# A minibinder for an ABFB domain

The surface this binder covers is a patch of β-strands and adjoining loops, where leucine and aromatic side chains lie among polar and charged ones. It belongs to an alpha-L-arabinofuranosidase B (ABFB) domain-containing protein from Actinomycetes.

Target sequence: MSPLRDSQFRIVPGLANSSGYVSFESVNYPGYYLRHYAYDGQLAANDGTATFAADATFKQVAGLADSSWVSFQSYNYPTRYLRHYDYLLRIDPISTATEKADATFRITS

Starting minibinder, 92 residues: MKKLDKGDLEELEIESPSGYNHAYVLRNTPKTVELFDEFMEDPDKFLEEYKDNPDVAKIFKKMKKVPEKKRKRIFKKLKSGKMNPIIIFPKD

This is the structural model for those sequences.
Amino acid sequence: MSPLRDSQFRIVPGLANSSGYVSFESVNYPGYYLRHYAYDGQLAANDGTATFAADATFKQVAGLADSSWVSFQSYNYPTRYLRHYDYLLRIDPISTATEKADATFRITS
Amino acid sequence: MKKLDKGDLEELEIESPSGYNHAYVLRNTPKTVELFDEFMEDPDKFLEEYKDNPDVAKIFKKMKKVPEKKRKRIFKKLKSGKMNPIIIFPKD
Repeated sequence: MSPLRDSQFRIVPGLANSSGYVSFESVNYPGYYLRHYAYDGQLAANDGTATFAADATFKQVAGLADSSWVSFQSYNYPTRYLRHYDYLLRIDPISTATEKADATFRITS
Repeated sequence: MKKLDKGDLEELEIESPSGYNHAYVLRNTPKTVELFDEFMEDPDKFLEEYKDNPDVAKIFKKMKKVPEKKRKRIFKKLKSGKMNPIIIFPKD
């Protein structure tokens, strides 16, 4: 499993589904994960609930704006993808070219 | 001058065709809220005061480029105590 570029996050097996899904665990704060909450992205401690696990689990798919990159579909809100908007990370429905670009990432290192 | 505790600020590098490549996680602690509040009061004075603190200066130099209305929205999320926001900036 490659971490996000020697960053403060690493990609791990999905908390809600380890087969074909991922979660993003903080390197500096083990046990803290990227999750959505009211559609906002946040870093939060895993509280051991199924709701947290689902909110923190994503499917890595071919990038919506560029298939050589990646996008991350929400496990429990599958019409929504991780994207940046207005300087914040969120999960949103994706349809326009701008939204597809905002939801497309390259995993480096 | 205030120093951040370990974990108060986490930086990661992401690549995106949109050019938003620099992300930070800012923990919602009293210290980080106070720093952001000082920044919002007078960004130029804040940056001069913290110019020799690279951990603090790096994120707030980027934050100054963010329109004031959007900075206020980000600060409100941090101050709410409900989340550690993940803030993403363009490459430059």

All structures and binding changes here are computed by a model, not measured. Each candidate makes replacements in the reference, the best binder so far, and is compared with it.

## Around the target's Y87 and L43

Q: What do V66→W and N84→I, both in binder loops, do?

A: The candidate scores far below the reference. Binder V66 rests against target Y87, and binder N84 hydrogen-bonds to the backbone of target L43. The model cannot place the altered binder reliably, so neither replacement can be singled out.

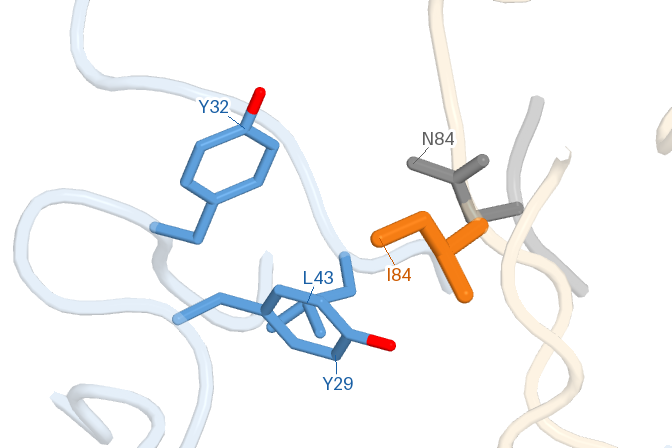
N84→I with target Y29, Y32 and L43, showing the old side chain in gray, the new in orange and target residues in blue. The close-ups each come from a single predicted structure, whose polar contacts are dashed; only those that persist from model to model count as bonds in the text.

Q: How about Y20→M in strand 2, with V66→F?

A: Predicted binding is much weaker, with no dependable placement. Both original residues touch target Y87, and binder Y20 also meets target H84. Losing its ring or crowding position 66 could be responsible.

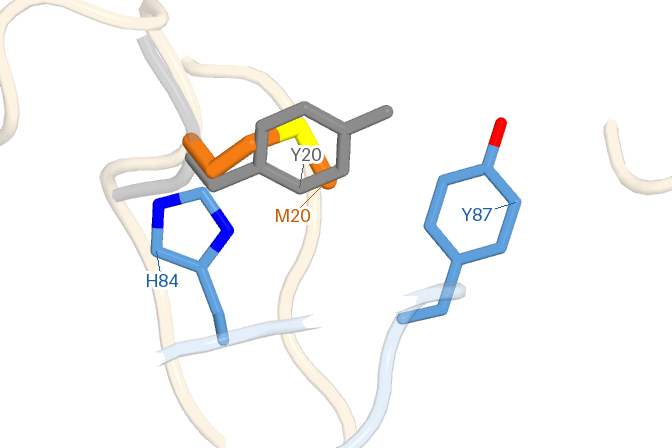
Y20→M beside target H84 and Y87.

Q: What follows from R73→H in helix 4?

A: The score is about level. The salt bridge to target D86 gives way to a glancing contact with target L88, and binder P90 leaves target Y87.

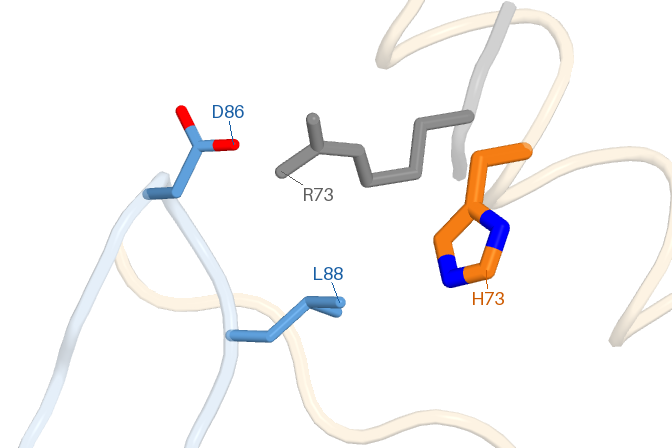
R73→H with target D86 and L88.

Q: And R73→K, which keeps the positive charge?

A: Predicted binding hardly changes. The shorter lysine only grazes target D86. Both replacements at this position suggest that the salt bridge is dispensable.

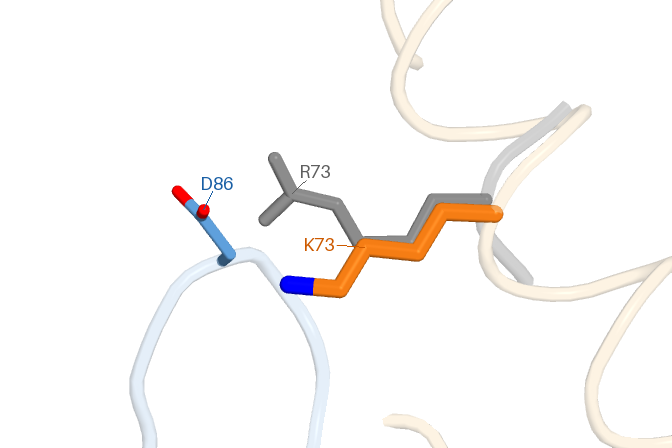
R73→K near target D86.

Q: What does N84→L do alone?

A: It scores alongside the reference. Leucine lies against target Y29 and L43 and bonds to the latter backbone to backbone. Contacts gained elsewhere with target Y37 and Y87 may offset those that binder helix 4 loses.

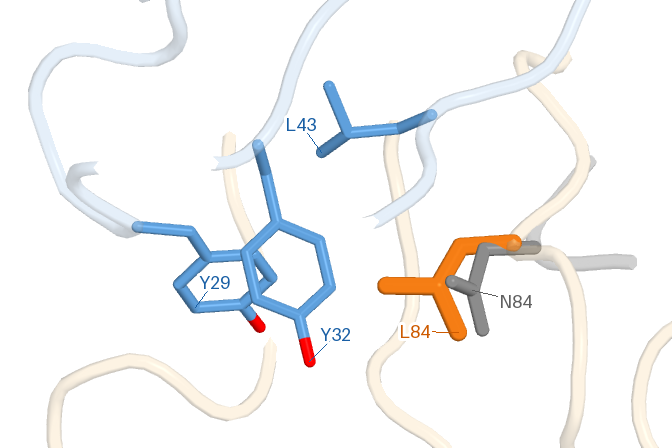
N84→L among target Y29, Y32 and L43.

## Strand 1 and its flanking loops

Q: How does the loop replacement S18→F fare?

A: The candidate is predicted to bind worse, and its placement is uncertain. Serine hydrogen-bonds to target H84; phenylalanine lacks the hydroxyl and may be too bulky here.

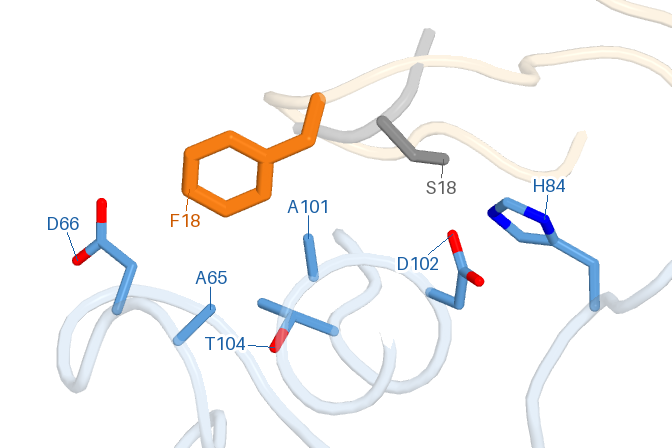
S18→F with target H84, A101, D102 and T104.

Q: What about E10→Q and L12→E in strand 1?

A: The score stays about the same. Glutamine preserves the hydrogen bond to target S26. Binder E12 keeps leucine's contact with target F9 and adds hydrogen bonds to target S7 and the Q8 and F9 backbone, perhaps just repaying the cost of partly burying a charge.

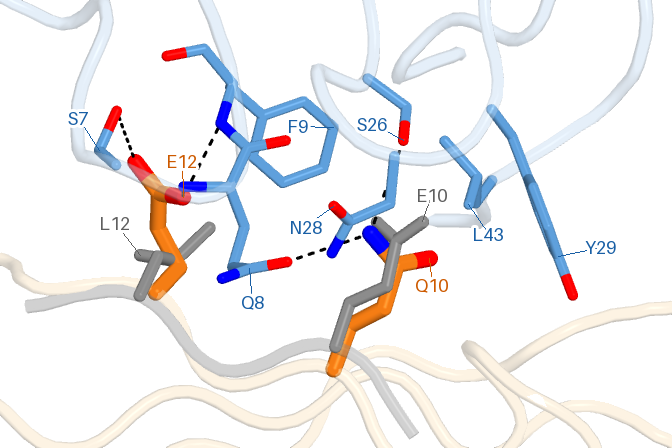
E10→Q and L12→E with target S7, Q8, F9 and S26.

Q: What happens with G7→A, in the preceding loop, plus E10→T?

A: Predicted binding is similar, so the starting design remains the reference. Binder A7 settles against target Y29, which glycine only brushes, and hydrogen-bonds to it through its own backbone. Binder T10 trades the bond to target S26 for contact with target S7.

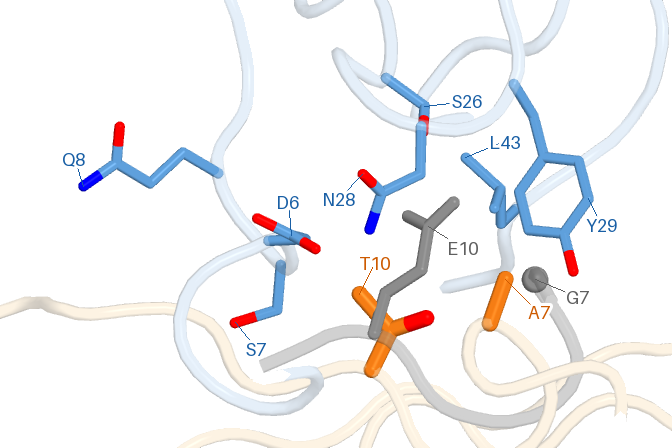
G7→A and E10→T with target S7, S26 and Y29.

## The face of the target's strands

Q: What do V25→T in strand 2 and M83→F in a loop bring?

A: This candidate is predicted to bind more tightly and becomes the reference. Threonine retains valine's contact with target L43 and adds target F9. Phenylalanine covers target G41 as well as the D40 and Q42 that methionine reaches. A flat ring may suit the exposed backbone at a glycine, though either replacement could supply the gain.

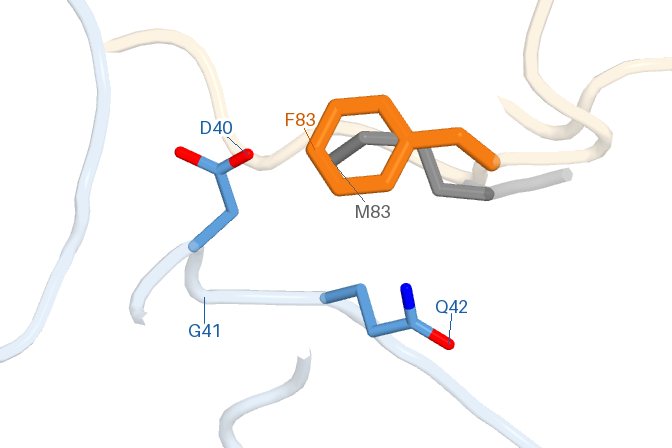
M83→F beside target D40, G41 and Q42.

Q: How do I87→W and I88→Y in strand 3 compare?

A: They score below the reference. Binder position 87 switches from target Y87 to target L88, while binder Y88 keeps isoleucine's contacts and adds target F105. Binder S16, K70 and R73 lose contacts, suggesting that the larger rings disturb the surrounding fit.

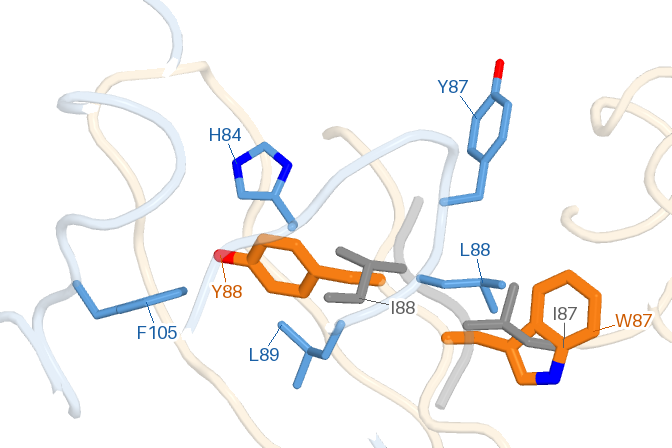
I87→W and I88→Y with target H84, Y87, L88, L89 and F105.

## Beside the target's short helix

Q: What is the effect of P17→A, just after strand 1?

A: The candidate is predicted to bind far better and takes over as the reference. Alanine keeps proline's contacts with target W69 and T104, adds target A101, and forms main-chain hydrogen bonds with A101 and T104, which binder S16 gives up bonding to. Alanine has the backbone NH that proline lacks, a likely source of the gain. Binder S16 and S18 also settle against target F105 and D102, respectively.

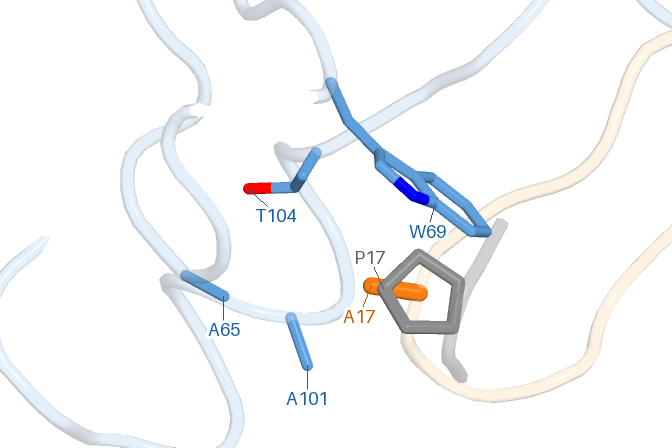
P17→A with target W69, A101 and T104.

## The paired strands and the rim

Q: What comes of E10→R with I86→N in strand 3?

A: Predicted binding is weaker. The binder shifts, and its position 10 leaves target Q8 and S26 to pair with the backbone of target I11. Binder N86 still holds target L89 but loses isoleucine's contacts with target L34 and Q42. A polar amide probably suits this leucine-rich patch poorly, although arginine may share responsibility.

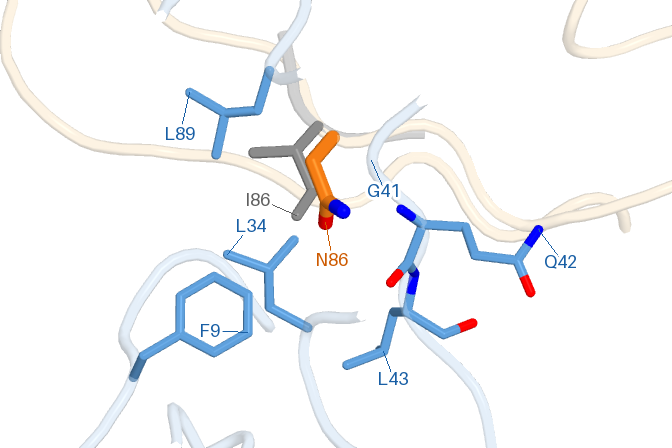
I86→N with target L34, Q42 and L89.

Q: Does E10→Q alone make a difference?

A: It scores about even with the reference. Glutamine stops leaning on target Q8 but keeps the hydrogen bond to target S26, so the negative charge appears unnecessary.

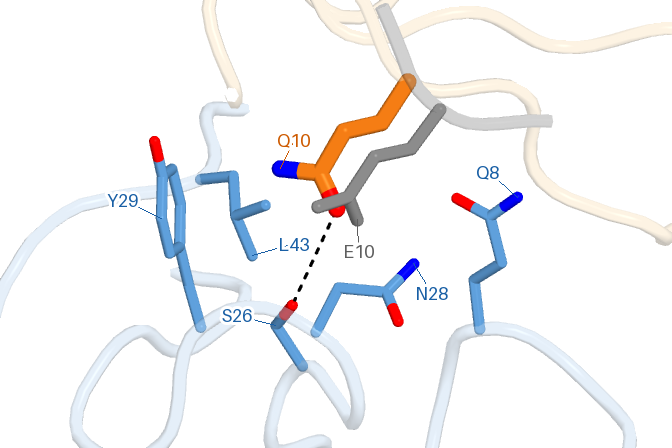
E10→Q near target Q8, S26 and N28.

Q: What about K77→A in helix 4, with N84→F?

A: Predicted binding is essentially unchanged. Neither new residue keeps a stable contact, so lysine's salt bridge to target D40, its contact with target L88 and asparagine's bonds to target L43 all disappear. New contacts from binder E10 and F83 to target Y29 may compensate.

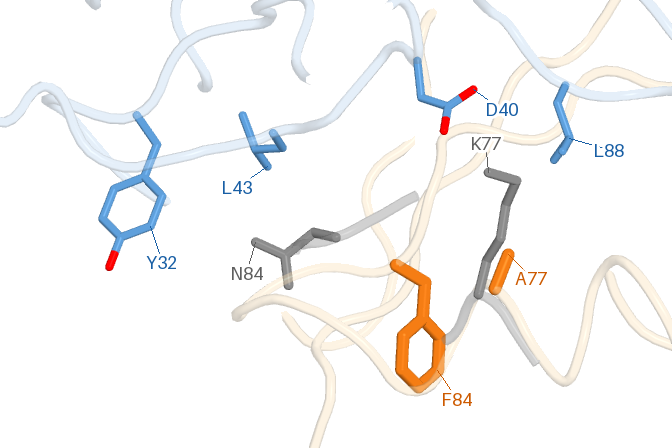
K77→A and N84→F with target Y32, D40, L43 and L88.

Q: How do E13→Q in strand 1 and K70→N in helix 4 fare?

A: The score holds roughly steady. Binder Q13 loses glutamate's contact with target D6 and its backbone pairing with target T108. Binder N70 stays against target Y87 without lysine's salt bridge to target D86. The lost interactions seem to matter little.

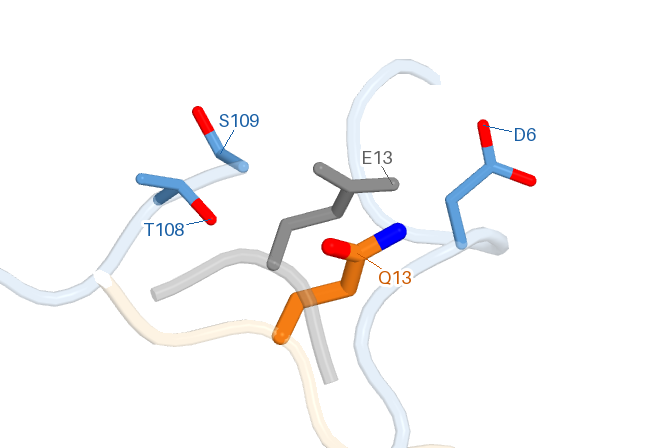
E13→Q with target D6, T108 and S109.

## The binder's N-terminal loop

Q: What does M1→K do?

A: The candidate scores above the reference and replaces it. Neither methionine nor lysine makes lasting contact with the target, so the contacts do not explain the gain.

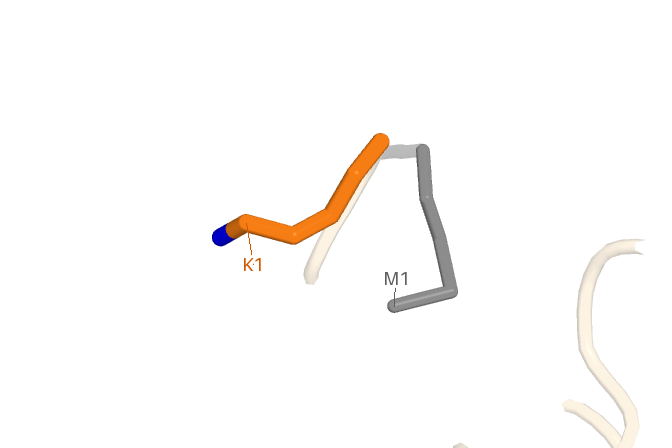
M1→K, with no target residue near enough to draw.

## The whole interface

The best design carries M1→K, P17→A, V25→T and M83→F. It is predicted to bind far more tightly than the starting design, with a confidently modelled interface.

Final sequence: KKKLDKGDLEELEIESASGYNHAYTLRNTPKTVELFDEFMEDPDKFLEEYKDNPDVAKIFKKMKKVPEKKRKRIFKKLKSGKFNPIIIFPKD

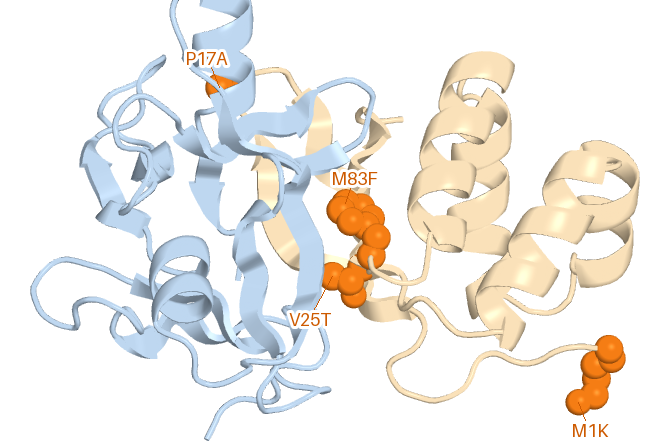
The final complex, with the target pale blue, the binder pale orange and the replaced side chains as orange spheres.

The predictions favor backbone pairing supported by close packing. Binder E15, I86 and I88 pair with target R106, L89 and Y87, while hydrophobic binder L12 and I14 cover target F9 and F105. The clearest single preference is alanine over proline at binder position 17, beside a small hydrogen-bonding residue at 18. Threonine at 25 and phenylalanine at 83 are favored as a pair, and lysine at 1 for no evident structural reason.

The salt bridges from binder helix 4 each appear expendable, and binder position 84 tolerates leucine or, alongside K77→A, phenylalanine. The predictions argue against a bulky ring at binder position 18. More tentatively, since these replacements come only in pairs, they favor keeping the binder's aromatic Y20 and hydrophobic I86, and avoiding large rings at its positions 66, 87 and 88.